The target is an NB-ARC domain-containing protein from the Solanoideae, a subfamily of the nightshades, and the sequence used may be just one domain of it.

Target sequence: MEHLKLLNDALYMNKSLHLPPEFFRLVRTVKKLTFATTKFPWSEADRLGQLESLEVLKLKENAFMGDTWRPEVGGFSQLQILWIERAELETWEASNLCFPILRHLVLVSCDKLNAVPLELADIPNLHEMQLDNTSKAVKYAKDILNEKNRNFNLSSCM

The starting design, a 63-residue minibinder: MKKFTYKGKTYEAESFSEARKKLGRPLVIRRKKNGEYAAIPPSEDLLKFLEKYPNFVIEIEDD

Here is the predicted structure of the unmutated complex.
């Protein structure tokens, strides 16, 4: 199983949203994960960083909830693509060591996101960023472009 | 409208979450290479997970 998509169309938030051990056994070898409307707290996203096979993570419409995400250093060891869409995220604090081999970052309609972490410029393999309808963070993506060499593409669309 | 097969029969539903409610049981949605959908019973680990999150839908994809 290479790609698993987890969807929640519940009308309410669970009081104690926690990914159970059964989930991690299920996805231990999965390369691509997509969460949509699952509404887990961002602290649960850090637990995904221990998935050593994970190459693509897509977090769509309120997949993870909360205004701040501070991923731990040393996780996401194989992650190449991070896609965040329609998150309520305001503050994203990360070093280059949080996503060591990230190649593509996609931010779609993250209109509350104030910045992209400037340390992402130090990720050697980061070659592409796409910011669609993510206007507050565009300045920081441009600063990252200016710090990177000529093998970096930035696209932004309002 | 989503079209899918379950135990040899074809069904339609507005979403796979609605399909789970109509069939009254946890389902895994398998997307075939030809784009068609089949609903299958979950494995034991998936069943335990889906019982904790009854509104969740798991979709897997043939490569």
């Amino acid at each position: 199983m290479e790609h698993l998509k987890l969807l929640n169309d519940a009308l309410y938030m669970n009081k104690s949203l926690h990914l159970p051990p059964e989930f991690f056994r299920l996805v231990r070898t999965v390369k691509k994960l997509t969460f949509a409307t699952t509404k887990f707290p961002w602290s649960e996203a850090d637990r995904l960083g221990q998935l050593e096979s994970l190459e693509v993570l897509k977090l769509k419409e309120n997949a993870f909830m909360g205004d701040t995400w501070r991923p731990e250093v040393g996780g996401f060891s194989q992650l190449q693509i991070l896609w965040i869409e329609r998150a309520e995220l305001e503050t994203w604090e990360a070093s280059n060591l949080c996503f060591p081999i990230l190649r593509h970052l996609v931010l779609v309609s993250c209109d509350k996101l104030n910045a992209v972490p400037l340390e992402l410029a130090d990720i050697p393999n980061l070659h592409e960023m796409q910011l669609d309808n993510t206007s507050k963070a565009v300045k920081y993506a441009k600063d990252i472009l200016n710090e990177k060499n000529r093998n970096f593409n930035l696209s932004s669309c309002m | 409208m989503k079209k899918f097969t379950y135990k040899g029969k074809t069904y339609e539903a507005e979403s796979f979450s609605e399909a789970r409610k109509k069939l009254g049981r946890p389902l895994v949605i398998r997307r075939k290479k030809n784009g068609e959908y089949a609903a299958i019973p979950p494995s034991e680990d998936l069943l335990k997970f889906l019982e904790k999150y009854p509104n969740f839908v798991i979709e897997i994809e043939d490569d």

The site runs along the target's N-terminal strand, through the loops after it, and onto a helix bearing Glu22, Phe23, Arg25 and Leu26. The binder meets it mainly with its second helix and last strand. All structures and binding outcomes here are predictions from modelled interfaces, not measurements. Each candidate carries mutations to the template, the best binder design so far, and is compared with it.

Q: Binder Ile40, in the fourth strand, has no steady contact with the target. How would you characterise the predicted outcome of Ile40Leu?

A: Greatly improved binding is predicted, and this candidate becomes the template. Leu40 makes no steady contact either. Elsewhere, binder Phe16 gains contact with target Leu7, while binder Ser17 loses some with target Asp9. The contacts do not explain the gain, though altered packing within the binder might.

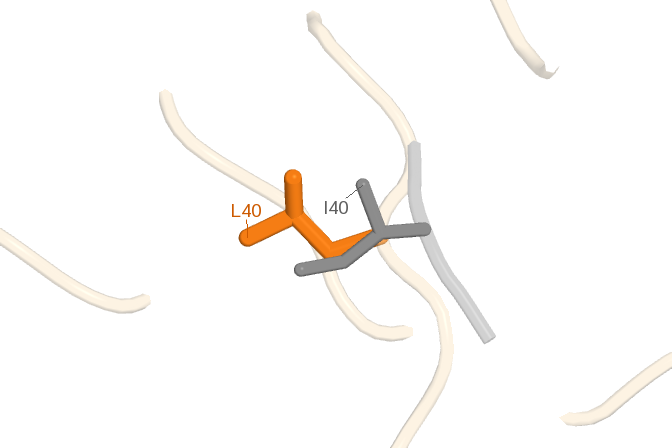
Ile40Leu, with the old side chain gray and the new one orange; target residues, blue in the close-ups, are too distant to appear. These views use one predicted model apiece and draw its polar contacts as dashes; a bond that most other predictions lack is treated as absent in the text.

Q: In the binder's second helix, Asp45 touches target Glu22 and forms a salt bridge with Arg25, while Phe49 rests on target Leu6, Pro20 and Phe23. Do Asp45Asn and Phe49Tyr together compromise recognition?

A: Yes, predicted recognition is severely compromised. Neutral Asn45 loses the salt bridge, and Tyr49 brings a hydroxyl to the same hydrophobic patch. Either could be costly, and this pair cannot separate them.

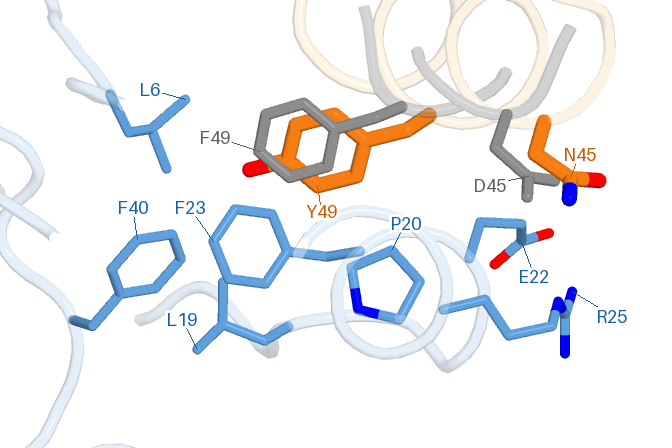
Phe49Tyr and Asp45Asn, with target Leu6, Pro20, Glu22, Phe23 and Arg25 among the residues drawn.

Q: Ile60, in the binder's last strand, lies against target Met1. Is there any binding benefit from Ile60Asp?

A: None. It is predicted to be a serious liability. The model cannot place this candidate with confidence, so its contacts are unknown. Aspartate is charged and a poor strand former, and may unsettle this stretch of the interface.

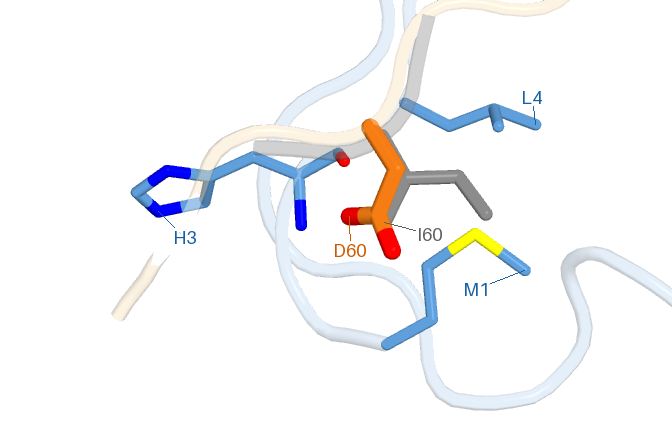
Ile60Asp beside target Met1, His3 and Leu4.

Q: Binder Ser17 and Glu59 use their backbones to hydrogen-bond to target Asp9 and Lys5, respectively. Is the candidate with Ser17Asp and Glu59Tyr worth pursuing?

A: No, it is expected to bind far worse. Tyr59 keeps the backbone bond and adds packing on target Lys5 and Leu7. Asp17 touches target Asp9 but loses the hydrogen bond. Putting two carboxylates together is a plausible cause, although the tyrosine may share the blame.

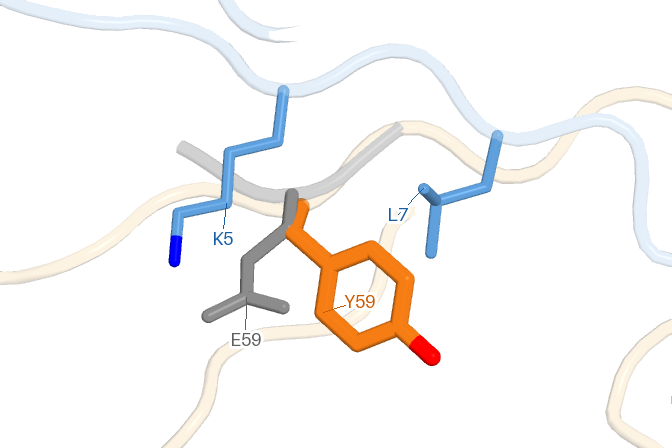
Glu59Tyr beside target Lys5 and Leu7.

Q: Binder Val57 pairs backbones with target Leu7 and packs against it, and binder Glu59 pairs with target Lys5. What verdict would you give Val57Met with Glu59Val?

A: Unfavourable; predicted binding goes down. Both backbone bonds survive, but Met57 no longer packs on Leu7. Compact, branched valine may suit position 57 better than flexible methionine, though neither mutation is tested alone.

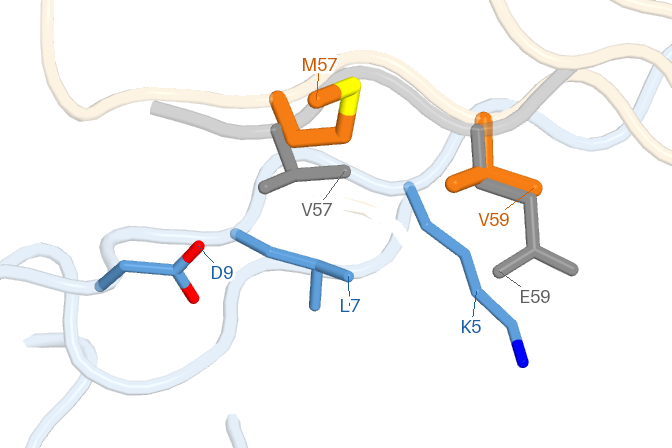
Val57Met and Glu59Val beside target Lys5, Leu7 and Asp9.

Q: Binder Glu59 shares a backbone hydrogen bond with target Lys5. True or false: Glu59Pro would outperform the template.

A: False, it is predicted to underperform badly. No reliable bound arrangement emerges. Proline lacks a backbone NH and distorts strands, so it probably disrupts the pairing between the two proteins.

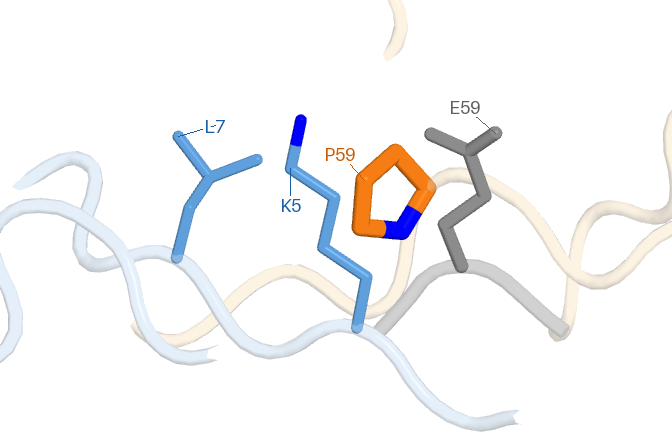
Glu59Pro beside target Lys5 and Leu7.

Q: Leu46, in the binder's second helix, sits against target Leu26. How would you characterise the outcome of Leu46Gln?

A: Improved binding is predicted, and the mutation joins Leu40 in the template. Gln46 only grazes Leu26. Meanwhile, binder Ser17 gains a hydrogen bond to target Asp9, and binder Tyr53 reaches target Ser16 and the backbone of Leu17. The benefit may come from a small shift in how the binder sits, since the local contact does not account for it.

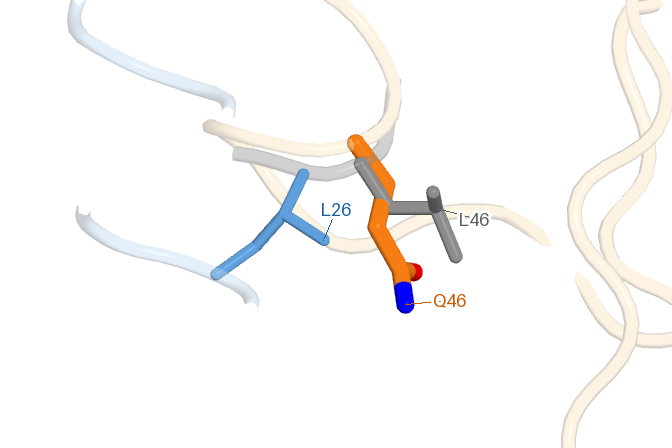
Leu46Gln beside target Leu26.

Q: Binder Ser15, in a loop, just brushes target Asp9, while binder Glu59 pairs with target Lys5 and leans on it. Do Ser15Arg and Glu59Gln together compromise recognition?

A: No, predicted recognition improves, and both mutations enter the template. Arg15 lies against target Asp9 and Leu11. Gln59 keeps the backbone bond without the packing, and binder Gln46 settles onto target Leu26. A long, positive side chain plausibly suits the area around Asp9, but no salt bridge appears and the credit belongs to the pair.

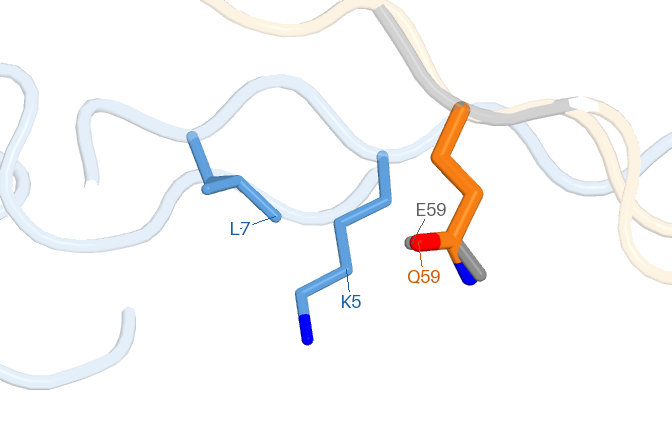
Glu59Gln beside target Lys5 and Leu7.

Q: The binder's last residue, Asp63, forms a salt bridge with target Lys32. Is there any binding benefit from Asp63Trp?

A: No benefit and no harm are predicted, so the template stays. Trp63 trades the salt bridge for packing on target Glu2. The two contacts may be of similar value, or this chain end may contribute little.

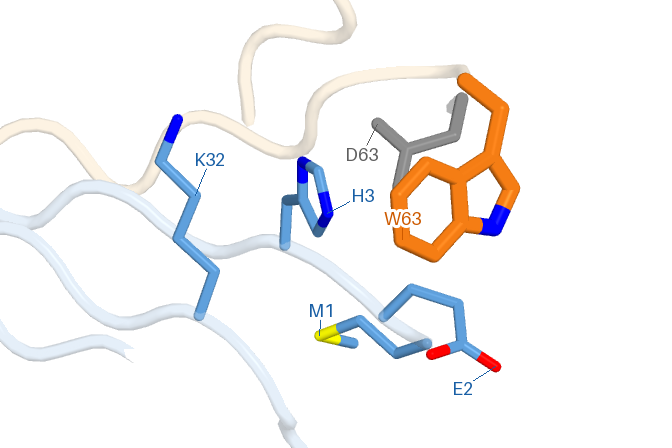
Asp63Trp beside target Met1, Glu2, His3 and Lys32.

Q: Binder Asp62, at the end of the last strand, makes only glancing contact with target Met1 and Glu2. Is Asp62Tyr worth pursuing?

A: Not for binding, which is computed to be about unchanged. Tyr62 rests on target Glu2, and binder Asp63 gains a backbone bond and packing with target Met1. Contacts between chain ends may be too mobile to add much.

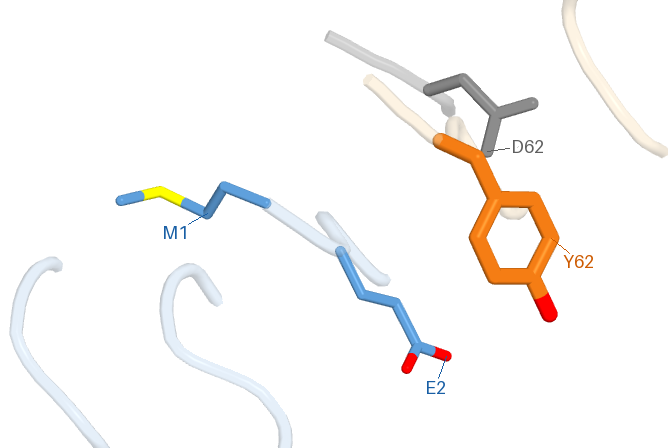
Asp62Tyr beside target Met1 and Glu2.

Q: Binder Arg15 lies against target Asp9 and Leu11. What verdict would you give Arg15Tyr?

A: Neutral; predicted binding is flat, and Arg15 stays. Tyr15 covers target Asp9 and Ala10, with small gains and losses elsewhere. A large uncharged side chain apparently serves as well, which suggests that positive charge is not essential here.

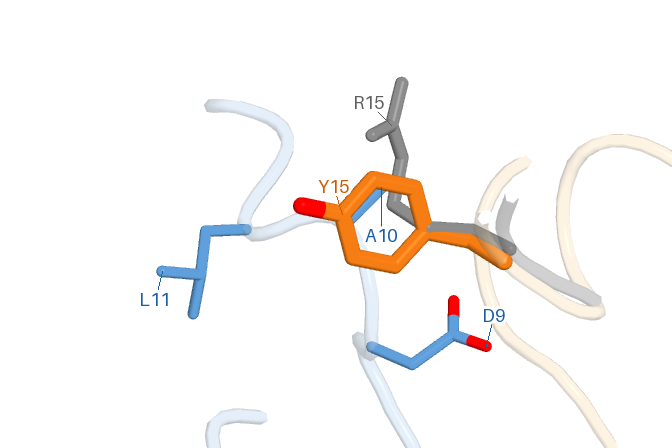
Arg15Tyr beside target Asp9, Ala10 and Leu11.

Q: Binder Gln46 touches target Leu26, and Asn55, in the loop before the binder's last strand, touches target Ala10. True or false: Gln46His with Asn55Arg would outperform the template.

A: False, it is expected to fall far short. Both new residues keep those partners, but binder Arg15 loses its packing on target Asp9, and binder Asp45 its packing on target Glu22 and Arg25. The bulkier side chains may nudge their neighbours out of place, though which is responsible is unclear.

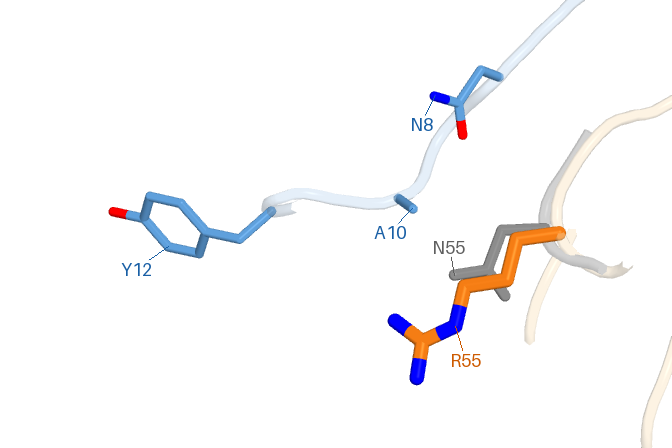
Asn55Arg beside target Asn8, Ala10 and Tyr12.

Q: Binder Phe49 rests on target Leu6, Pro20 and Phe23. How would you characterise the outcome of Phe49Tyr on its own?

A: Greatly impaired binding is predicted. Tyr49 keeps those partners and adds target Glu22 and Leu26, but binder Asp45 and Lys48 lose packing on the target's helix. The hydroxyl probably crowds a snug hydrophobic patch, where it is also costly to bury. This mutation could thus be enough to explain the earlier result with Asp45Asn.

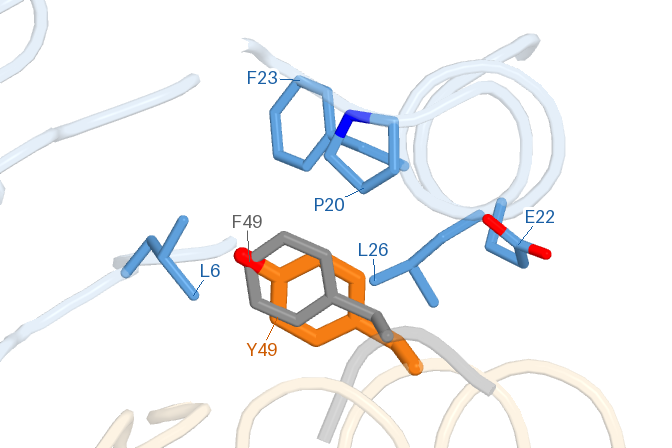
Phe49Tyr beside target Leu6, Pro20, Glu22, Phe23 and Leu26.

Q: In the current template, binder Ile60 lies against target Glu2. Does Ile60Met compromise recognition?

A: No, predicted recognition is essentially unaffected, and Ile60 stays. Met60 only skims target His3, to which binder Glu61 gains a hydrogen bond. Set beside the aspartate result, this suggests that hydrophobic character matters more here than any particular contact.

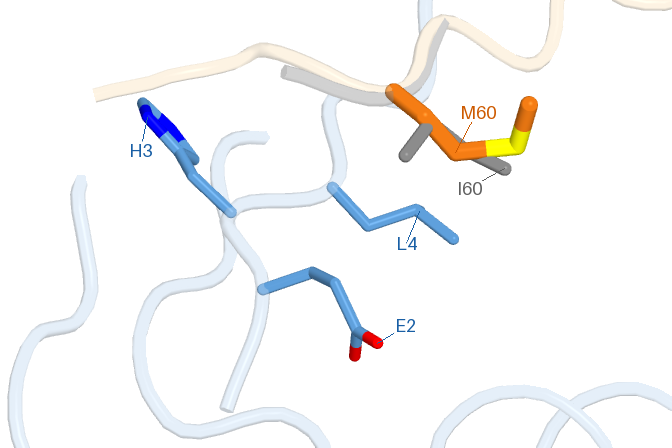
Ile60Met beside target Glu2, His3 and Leu4.

Q: Binder Ser17 hydrogen-bonds to target Asp9 through both backbone and side chain, and binder Ile60 touches target Glu2. Is there any binding benefit from Ser17His with Ile60Gln?

A: None. The pair is a predicted liability. His17 keeps the backbone bond and packs on target Asp9 and Ala10, but the side-chain bond is gone. Gln60 touches target Met1. Losing the serine hydroxyl, making position 60 polar, or both could explain the drop.

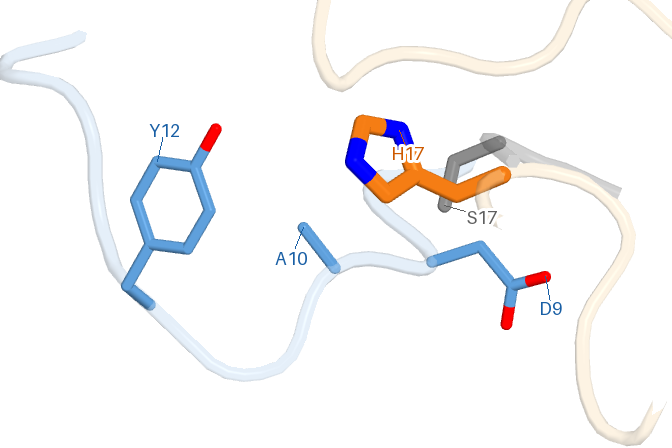
Ser17His beside target Asp9, Ala10 and Tyr12.

Q: Binder Asp63 forms a salt bridge with target Lys32. Is Asp63Asn worth pursuing?

A: Not for binding; the prediction is about the same. Asn63 has no lasting contact with the target, although binder Glu61 gains a hydrogen bond to target His3. As with tryptophan, the salt bridge appears dispensable.

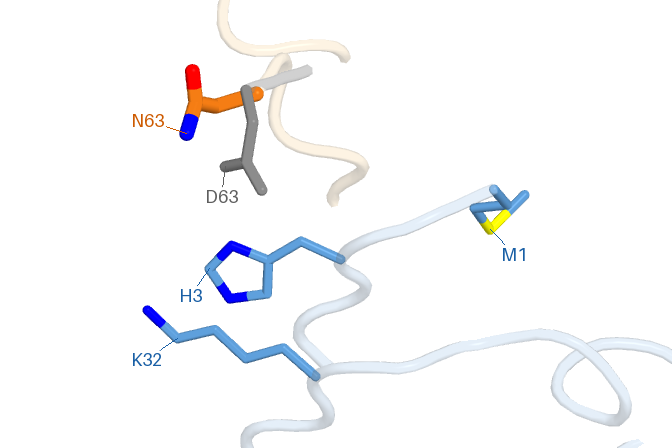
Asp63Asn beside target Met1, His3 and Lys32.

Q: Binder Arg15 packs against target Asp9 and Leu11. What verdict would you give Arg15Asp?

A: Unfavourable; predicted binding goes down. Asp15 places its negative charge near target Asp9, and binder Phe16 loses its backbone hydrogen bond to that residue. Since neutral tyrosine is tolerated, repulsion and lost packing are likelier causes than the missing positive charge.

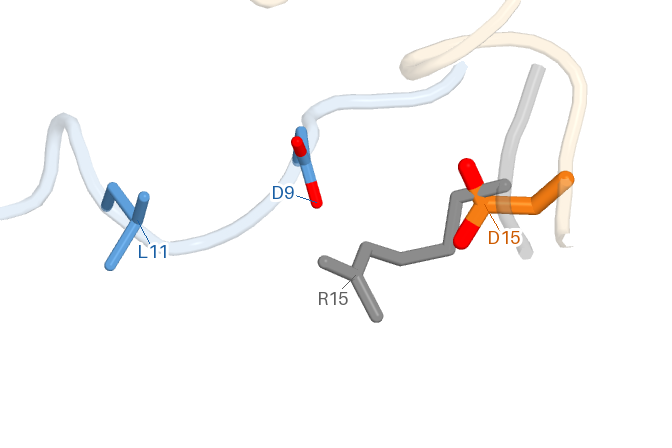
Arg15Asp beside target Asp9 and Leu11.

The best design overall carries Ser15Arg, Ile40Leu, Leu46Gln and Glu59Gln. It has a confidently modelled interface and is predicted to bind far better than the starting design.

Its sequence: MKKFTYKGKTYEAERFSEARKKLGRPLVIRRKKNGEYAALPPSEDQLKFLEKYPNFVIQIEDD

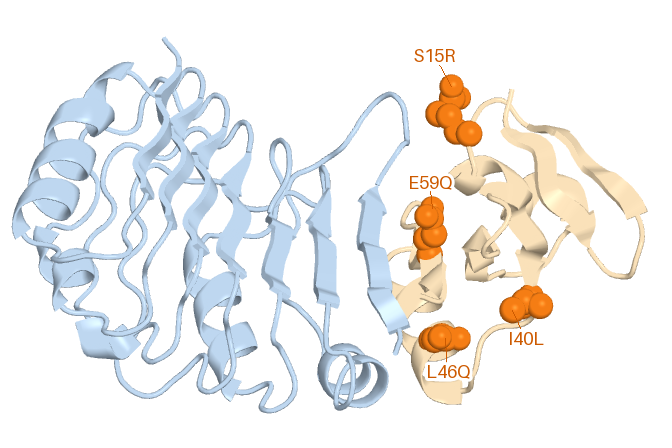
The final complex, with the target pale blue, the binder pale orange and the side chains that differ from the start as orange spheres.

For this target, the predictions favour a binder strand whose residues 57, 59 and 61 pair with the backbone of target Leu7, Lys5 and His3. Valine at 57 and glutamine at 59 fit, and position 60 does best with a hydrophobic side chain such as isoleucine or methionine. Binder Phe49 should cover target Leu6, Pro20 and Phe23. Binder Tyr53 and Phe56 add aromatic packing around target Phe40, and binder Asp45 and Lys52 form salt bridges with target Arg25 and Glu22, though none of these four is varied alone.

Around target Asp9, the predictions favour backbone hydrogen bonds from binder residues 16 and 17, serine at 17, and a large side chain such as arginine or tyrosine at 15. Glutamine is preferred to leucine at binder position 46, and leucine to isoleucine at 40, both apparently for indirect reasons. The binder's last two positions tolerate the changes tried. The models argue against tyrosine at 49, proline at 59, aspartate at 60 and negative charge beside target Asp9.